Researcher: The target is chloramphenicol acetyltransferase: MIYTKDLLGDRYSIGDYTYGKPRVVSWGEGTSLRIGKYCSISTHVIIFLGSEHRTDWVSTYPFPYLWKEASSTKGHPFSKGDVIIGNDVYIGYHVTILSGVAIGDGAAIGAGSVVTKDVPPYAIVAGNPARIVRYRFDEETIHKLLQIKWWNWPDEKVKENIHLICCDSIDAFIKKFG

The starting minibinder is: SRALRELYRFKDEFLEELDRVIERNEGNPDPGEVWDQYQRMLREFLRQVFLRFGELLTREEIGDVLSLFF

Computed backbone of the complex, before any changes:
């Protein structure tokens, strides 16, 4: 199995066990990408770190990048900032993530979504633009999961408790570790 | 193997259908309906994979074809 850090870890901060081959698009705007641990990144995912055009300038053409005559001018193309993806995030088939977006721990992004804004932890989002469908768990459970942070456990603790992690009973997990 | 090539073809056919559904959902204002539709398609796809290939291929072989898909 090829992990994302084997492909992108020399350029970006990528957590262990995250898999998938997202295409990362940048025009040298100085923004970066961070992805946590245990993320599932499906086929045809694109992450923009910038490449935005100014629609409030006289021209939308990125002269500063393409023409030497404008190379001393800054701000075109531009970025809305770093992209930060947490831990245990599912990113579905053909998702597009725009610059400056933070995706919280445990979030799930439905296939075909265009993520234009931050996604809260444990939120399920879908659509273009992506909007919240629901949360995976109630607020109290999410709060406990974010304190437990099982993705930071050493590998042996994960292995010991794998049957509670790979389980449809969130109550059992929270009772033991909550 | 012939079964493995057929699984790749089945996956490609599913992705083509998924692309068509994504296109049809452009402008759909209900993210819950969009999410539910994709989850139903994924669940049905997986059920068919194990029905058709579960005795022909190992779990590892099936997993290798599918793991970077989802």
């Amino acid at each position: 199995m090829i992990y994302t850090k084997d492909l992108l870890g020399d350029r970006y901060s990528i957590g262990d066990y995250t898999y998938g081959k997202p295409r990362v698009v940048s025009w040298g705007e100085g923004t970066s990408l961070r992805i946590g641990k245990y993320c599932s990144i499906s086929t045809h995912v694109i992450i923009f770190l910038g490449s935005e055009h100014r629609t409030d300038w006289v021209s939308t053409y990125p002269f500063p990048y393409l023409w030497k005559e404008a190379s001393s001018t800054k701000g075109h193309p531009f970025s809305k900032g770093d992209v930060i993806i947490g831990n245990d995030v599912y990113i579905g088939y053909h998702v597009t993530i725009l610059s400056g977006v933070a995706i919280g721990d445990g979030a799930a992004i439905g296939a075909g979504s265009v993520v234009t804004k931050d996604v809260p932890p444990y939120a399920i989002v879908a659509g273009n633009p992506a909007r919240i469908v629901r949360y995976r768990f109630d607020e109290e459970t999410i709060h406990k999961l974010l304190q437990i942070k099982w993705w930071n456990w050493p590998d042996e603790k994960v292995k010991e408790n794998i049957h509670l992690i790979c389980c449809d009973s969130i109550d059992a997990f929270i009772k033991k570790f909550g | 193997s012939r079964a493995l090539r057929e699984l790749y073809r089945f996956k490609d056919e599913f992705l083509e259908e998924l692309d068509r559904v994504i296109e049809r959902n452009e402008g759909n204002p209900d993210p819950g309906e969009v999410w539910d539709q994709y989850q139903r398609m994924l669940r049905e796809f997986l059920r068919q994979v194990f029905l058709r290939f579960g005795e022909l291929l190992t779990r590892e072989e099936i997993g290798d074809v599918l793991s970077l898909f989802f």

Modeller: All structures and binding effects here are computed predictions, not measurements.

Researcher: The first candidate is Leu18→Tyr, in the binder's first helix, where leucine rests against target Tyr93. How does it fare?

Modeller: It is predicted to impair binding, so the starting design remains the incumbent. No reliable pose emerges; the larger ring may be hard to accommodate in this design.

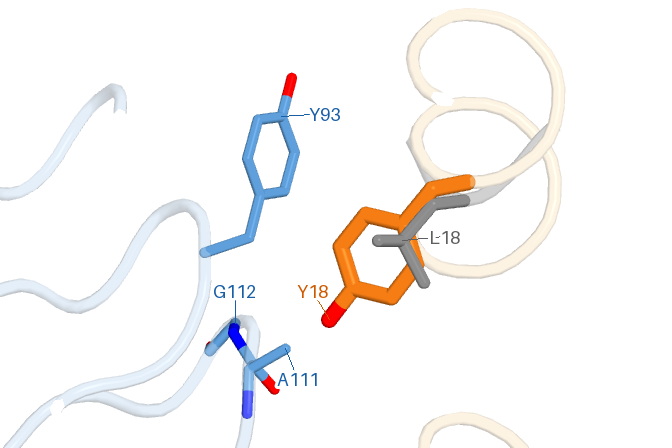
Leu18→Tyr with target Tyr93, Ala111 and Gly112, showing the old side chain in gray, the new in orange and target residues in blue. These views use one predicted model apiece and draw its polar contacts as dashes; only those that persist from model to model count as bonds in the text.

Researcher: What about Pro31→Ile + Trp35→Met in helix 2? The proline touches target Ala126 and Arg131, the tryptophan target Ala108, Gly110, Ile124 and Val133.

Modeller: Predicted affinity falls, and the pair is dropped. The binder cannot be placed with confidence. Losing the broad indole or the rigid proline could matter, but this candidate cannot separate them.

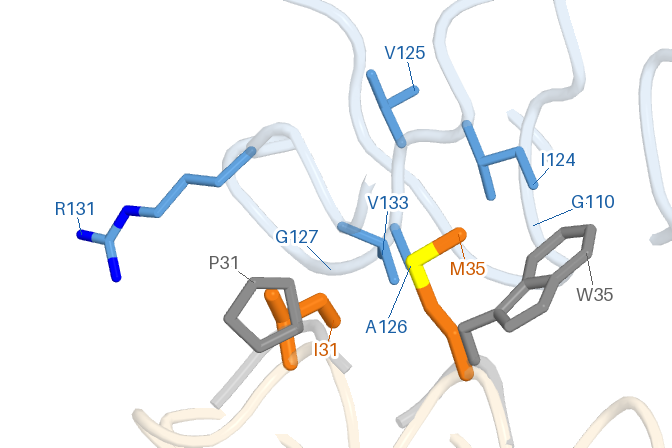
Pro31→Ile + Trp35→Met laid onto the earlier pose, with target residues including Ile124, Ala126, Arg131 and Val133.

Researcher: And Tyr38→Gln? That helix 2 tyrosine lies against target Ala111.

Modeller: The calculation favors it, making it the incumbent. Glutamine keeps that contact and hydrogen-bonds to the backbone of target Ala111, a residue that binder Ile22 now touches too. A flexible amide probably suits this exposed backbone better than a bulky ring.

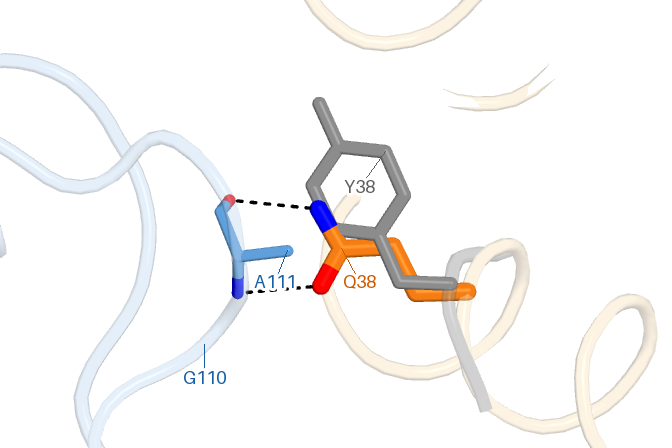
Tyr38→Gln with target Gly110 and Ala111.

Researcher: Take Glu26→Arg + Leu68→Glu. The loop glutamate grazes target Asn128, and the helix 3 leucine grazes target Ser42.

Modeller: Together they are predicted to improve binding, and both carry forward. Arg26 has no lasting target contact, while Glu68 only brushes target Thr43. These contacts don't explain the gain, and neither edit can be credited alone.

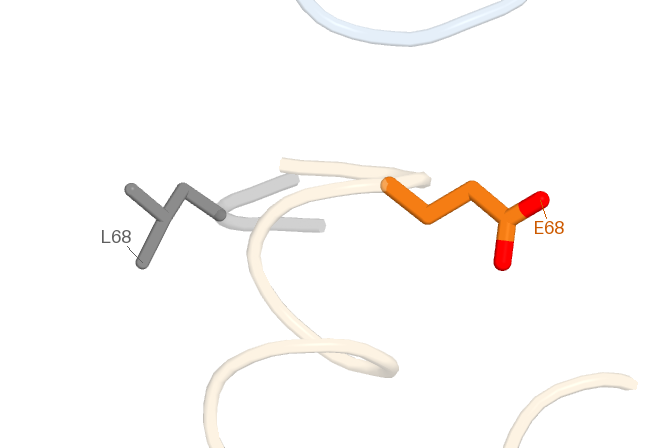
Leu68→Glu, with the old binder laid onto the new pose and no target residue close enough to draw.

Researcher: What does Ser67→Ile do? This helix 3 serine just reaches target Met1 and Tyr19.

Modeller: Predicted affinity is about unchanged, so serine stays. Isoleucine settles against both target residues, but the added nonpolar contact apparently brings little net benefit.

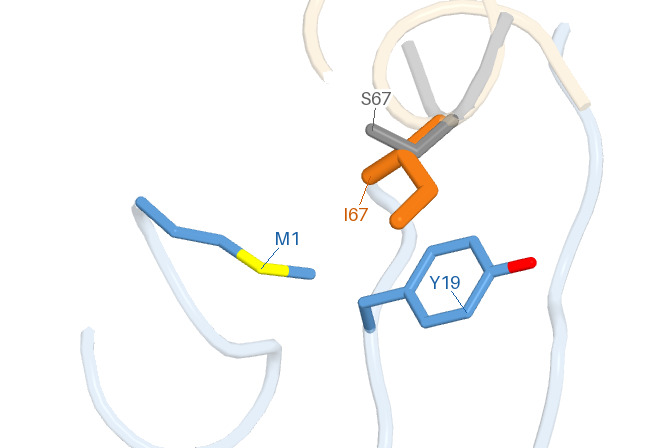
Ser67→Ile with target Met1 and Tyr19.

Researcher: And Arg5→Glu in helix 1, where arginine makes no consistent contact with the target?

Modeller: The calculation has no real preference, and the incumbent stands. Glutamate makes no consistent contact either, so the charge reversal is probably too remote to matter.

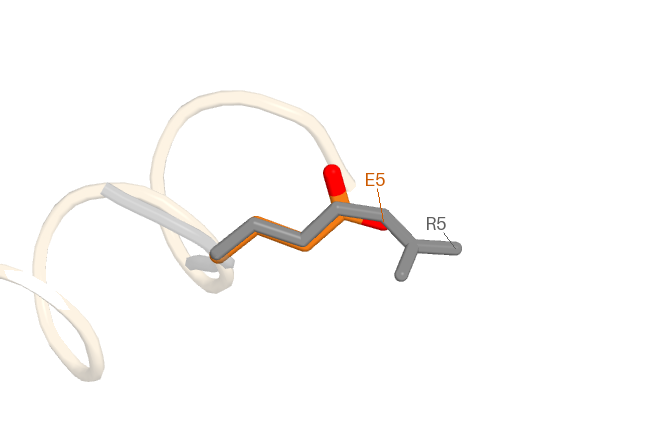
Arg5→Glu, with no target residue near enough to draw.

Researcher: Asp30→Leu replaces a loop aspartate that lightly touches target Arg131. What happens?

Modeller: It is a poorer predicted binder and is set aside. Leucine touches that arginine just as lightly, so contacts offer no explanation. Aspartate might attract its positive charge or stabilize the start of helix 2.

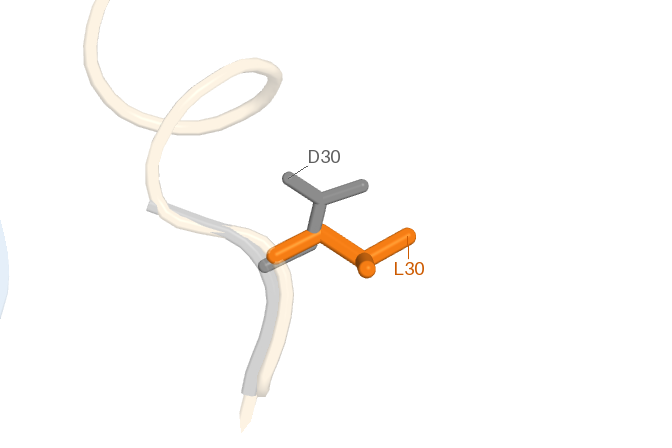
Asp30→Leu, with no target residue within drawing range.

Researcher: How about Ile22→Trp? In helix 1, this isoleucine nestles against target Tyr93, Ala111 and Gly112.

Modeller: Predicted affinity falls sharply, so isoleucine is retained. There is no trustworthy pose to inspect, but the indole is plausibly too large for a spot so near the target's backbone.

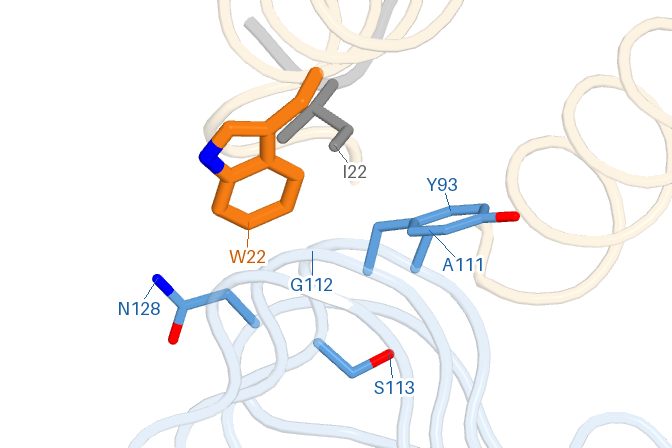
Ile22→Trp with target Tyr93, Ala111, Gly112, Ser113 and Asn128.

Researcher: Next is Val34→Ile, where the helix 2 valine sits against target Ala126.

Modeller: This is predicted to boost binding and becomes the incumbent. Isoleucine has the same partner, so no new contact accounts for the gain. Its extra carbon may fill the space over the small alanine more snugly.

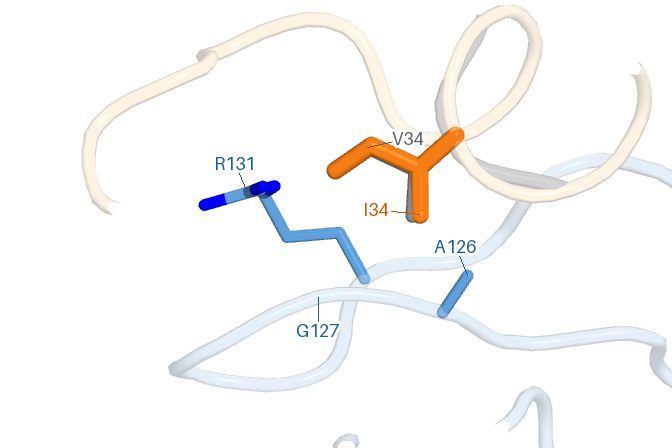
Val34→Ile with target Ala126, Gly127 and Arg131.

Researcher: What about Trp35→Met alone? The tryptophan now covers target Gly110, Ile124 and Val133.

Modeller: It is strongly disfavored by the calculation and is not kept. The binder's placement becomes uncertain. A thin, flexible methionine probably cannot replace a flat ring system spanning a glycine and two branched hydrophobic side chains.

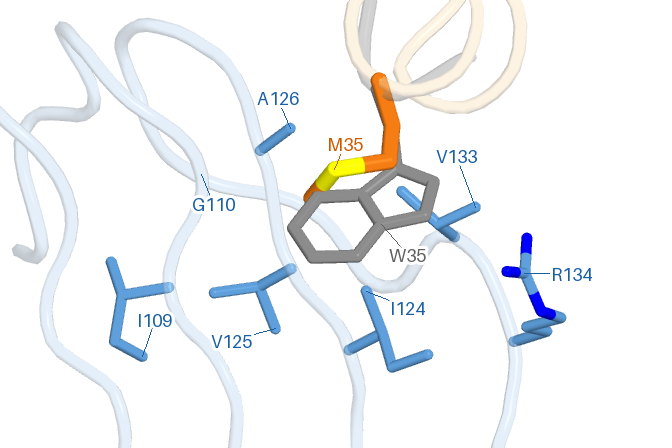
Trp35→Met with target residues including Gly110, Ile124 and Val133.

Researcher: How does Leu18→Tyr fare on this incumbent, where leucine contacts both Tyr93 and Ala111 of the target?

Modeller: Predicted binding is essentially level, and leucine stays. Tyrosine keeps both partners. Since the same edit is disfavored in the starting design, the intervening edits seem to make the ring tolerable, without making it useful.

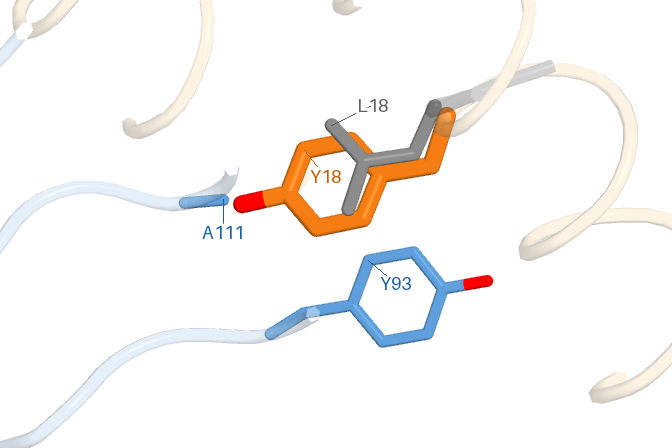
Leu18→Tyr with target Tyr93 and Ala111.

Researcher: And Phe69→Val in helix 3? The phenylalanine leans on target Thr43.

Modeller: Predicted affinity rises, giving a new incumbent. The backbone of Val69 hydrogen-bonds to target Ser42. Elsewhere, binder Asp19 gains a hydrogen bond to target His94, binder Asp64 gains one to the backbone of target Met1, and binder Ser67 closes against that methionine. The smaller side chain may let the binder seat more closely.

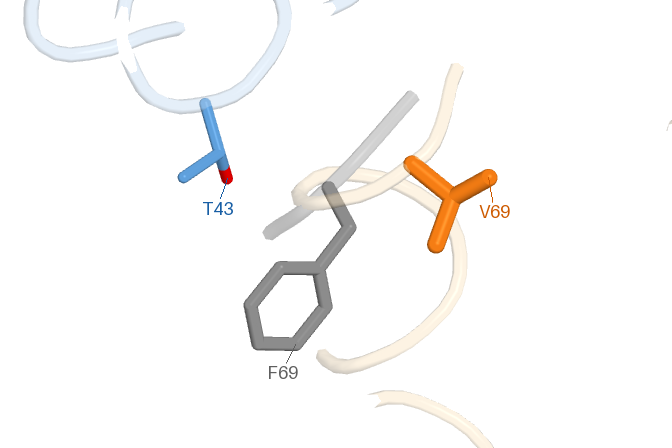
Phe69→Val with target Thr43.

Researcher: Consider Gly32→Phe + Val69→Thr. The helix 2 glycine skims target Val133, and the valine has that backbone bond to target Ser42.

Modeller: The pair is predicted to diminish binding, so the incumbent holds. Phe32 rests on target Val133, while Thr69 meets target Thr43 and forms a backbone-to-backbone hydrogen bond with it. However, the contacts just gained by binder Asp19, Asp64 and Ser67 disappear. Either edit might shift the binder, trading those interactions for local ones.

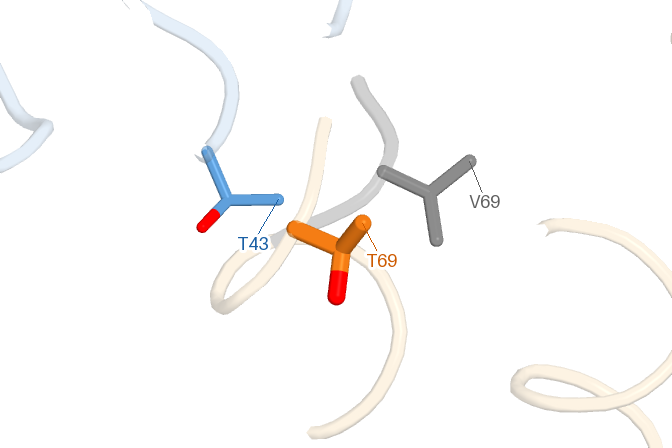
Val69→Thr with target Thr43.

Researcher: What does Leu18→Val do, given leucine's contacts with target Tyr93 and Ala111?

Modeller: It gives a poorer predicted binder and is dropped. Valine keeps target Tyr93 but loses Ala111. Binder Phe70 also gains contact with target Tyr90 while losing its backbone hydrogen bond to target Ser42. Valine is probably too short to bridge partners that both leucine and tyrosine can reach.

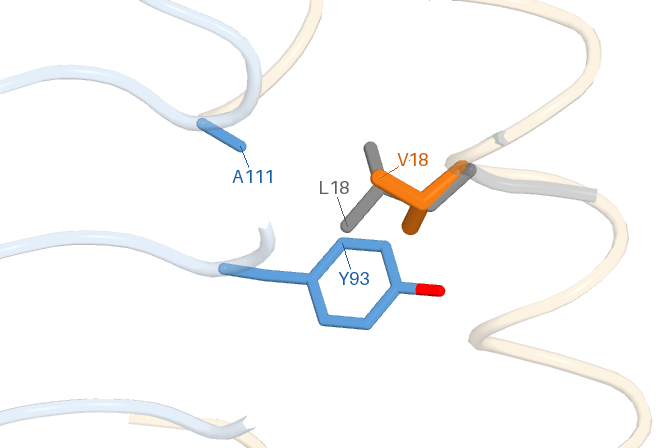
Leu18→Val with target Tyr93 and Ala111.

Researcher: And Ile22→Trp on the present incumbent? Isoleucine still touches target Tyr93, Ala111 and Gly112.

Modeller: It is predicted to impair binding severely, so isoleucine remains. Tryptophan contacts target Gly112 and hydrogen-bonds to its backbone, but loses target Tyr93 and Ala111, while binder Ile34 parts from target Ala126. The bulky ring likely wedges the surfaces apart, costing more than the hydrogen bond returns.

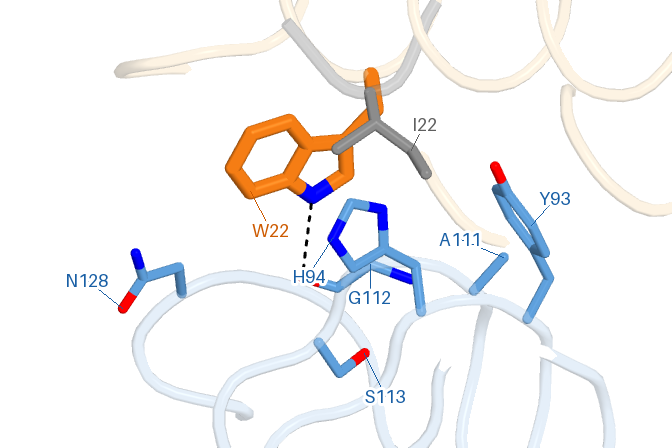
Ile22→Trp with target residues including Tyr93, His94, Ala111 and Gly112.

Researcher: Which design ranks best overall?

Modeller: The one carrying Glu26→Arg + Val34→Ile + Tyr38→Gln + Leu68→Glu + Phe69→Val. It is a far better predicted binder than the start, with a confidently modelled interface. Its sequence is: SRALRELYRFKDEFLEELDRVIERNRGNPDPGEIWDQQQRMLREFLRQVFLRFGELLTREEIGDVLSEVF

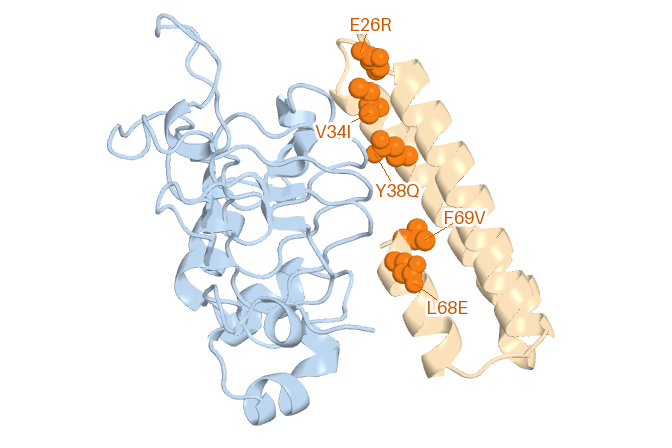
The whole final complex, with the target pale blue, the binder pale orange and side chains that differ from the start as orange spheres.

Researcher: What does this target want from a binder?

Modeller: The predictions favor closely fitted hydrophobic side chains, supported by hydrogen bonds. On helix 1, medium-sized Leu18 and Ile22 cover the target patch formed by Tyr93, Ala111 and Gly112. Binder Leu15 also meets target Tyr93, and binder Asp19 hydrogen-bonds to target Tyr93 and His94, though neither position is varied here.

On helix 2, they favor the broad aromatic Trp35 over target Tyr90, Gly110, Ile124 and Val133, isoleucine at 34 against target Ala126, and glutamine at 38 to reach the backbone of target Ala111. Binder Pro31 adds contact, but its own contribution is not isolated. At the binder's C-terminus, they favor a compact valine at 69, with the local backbone bonding to target Ser42 and Thr43. Binder Arg26 and Glu68 are supported only as a pair.

The predictions argue against tryptophan at binder position 22, methionine at 35, valine at 18 and leucine at 30. They also caution against judging an edit by its new contacts alone, since these can bring no benefit or come with losses elsewhere in the interface.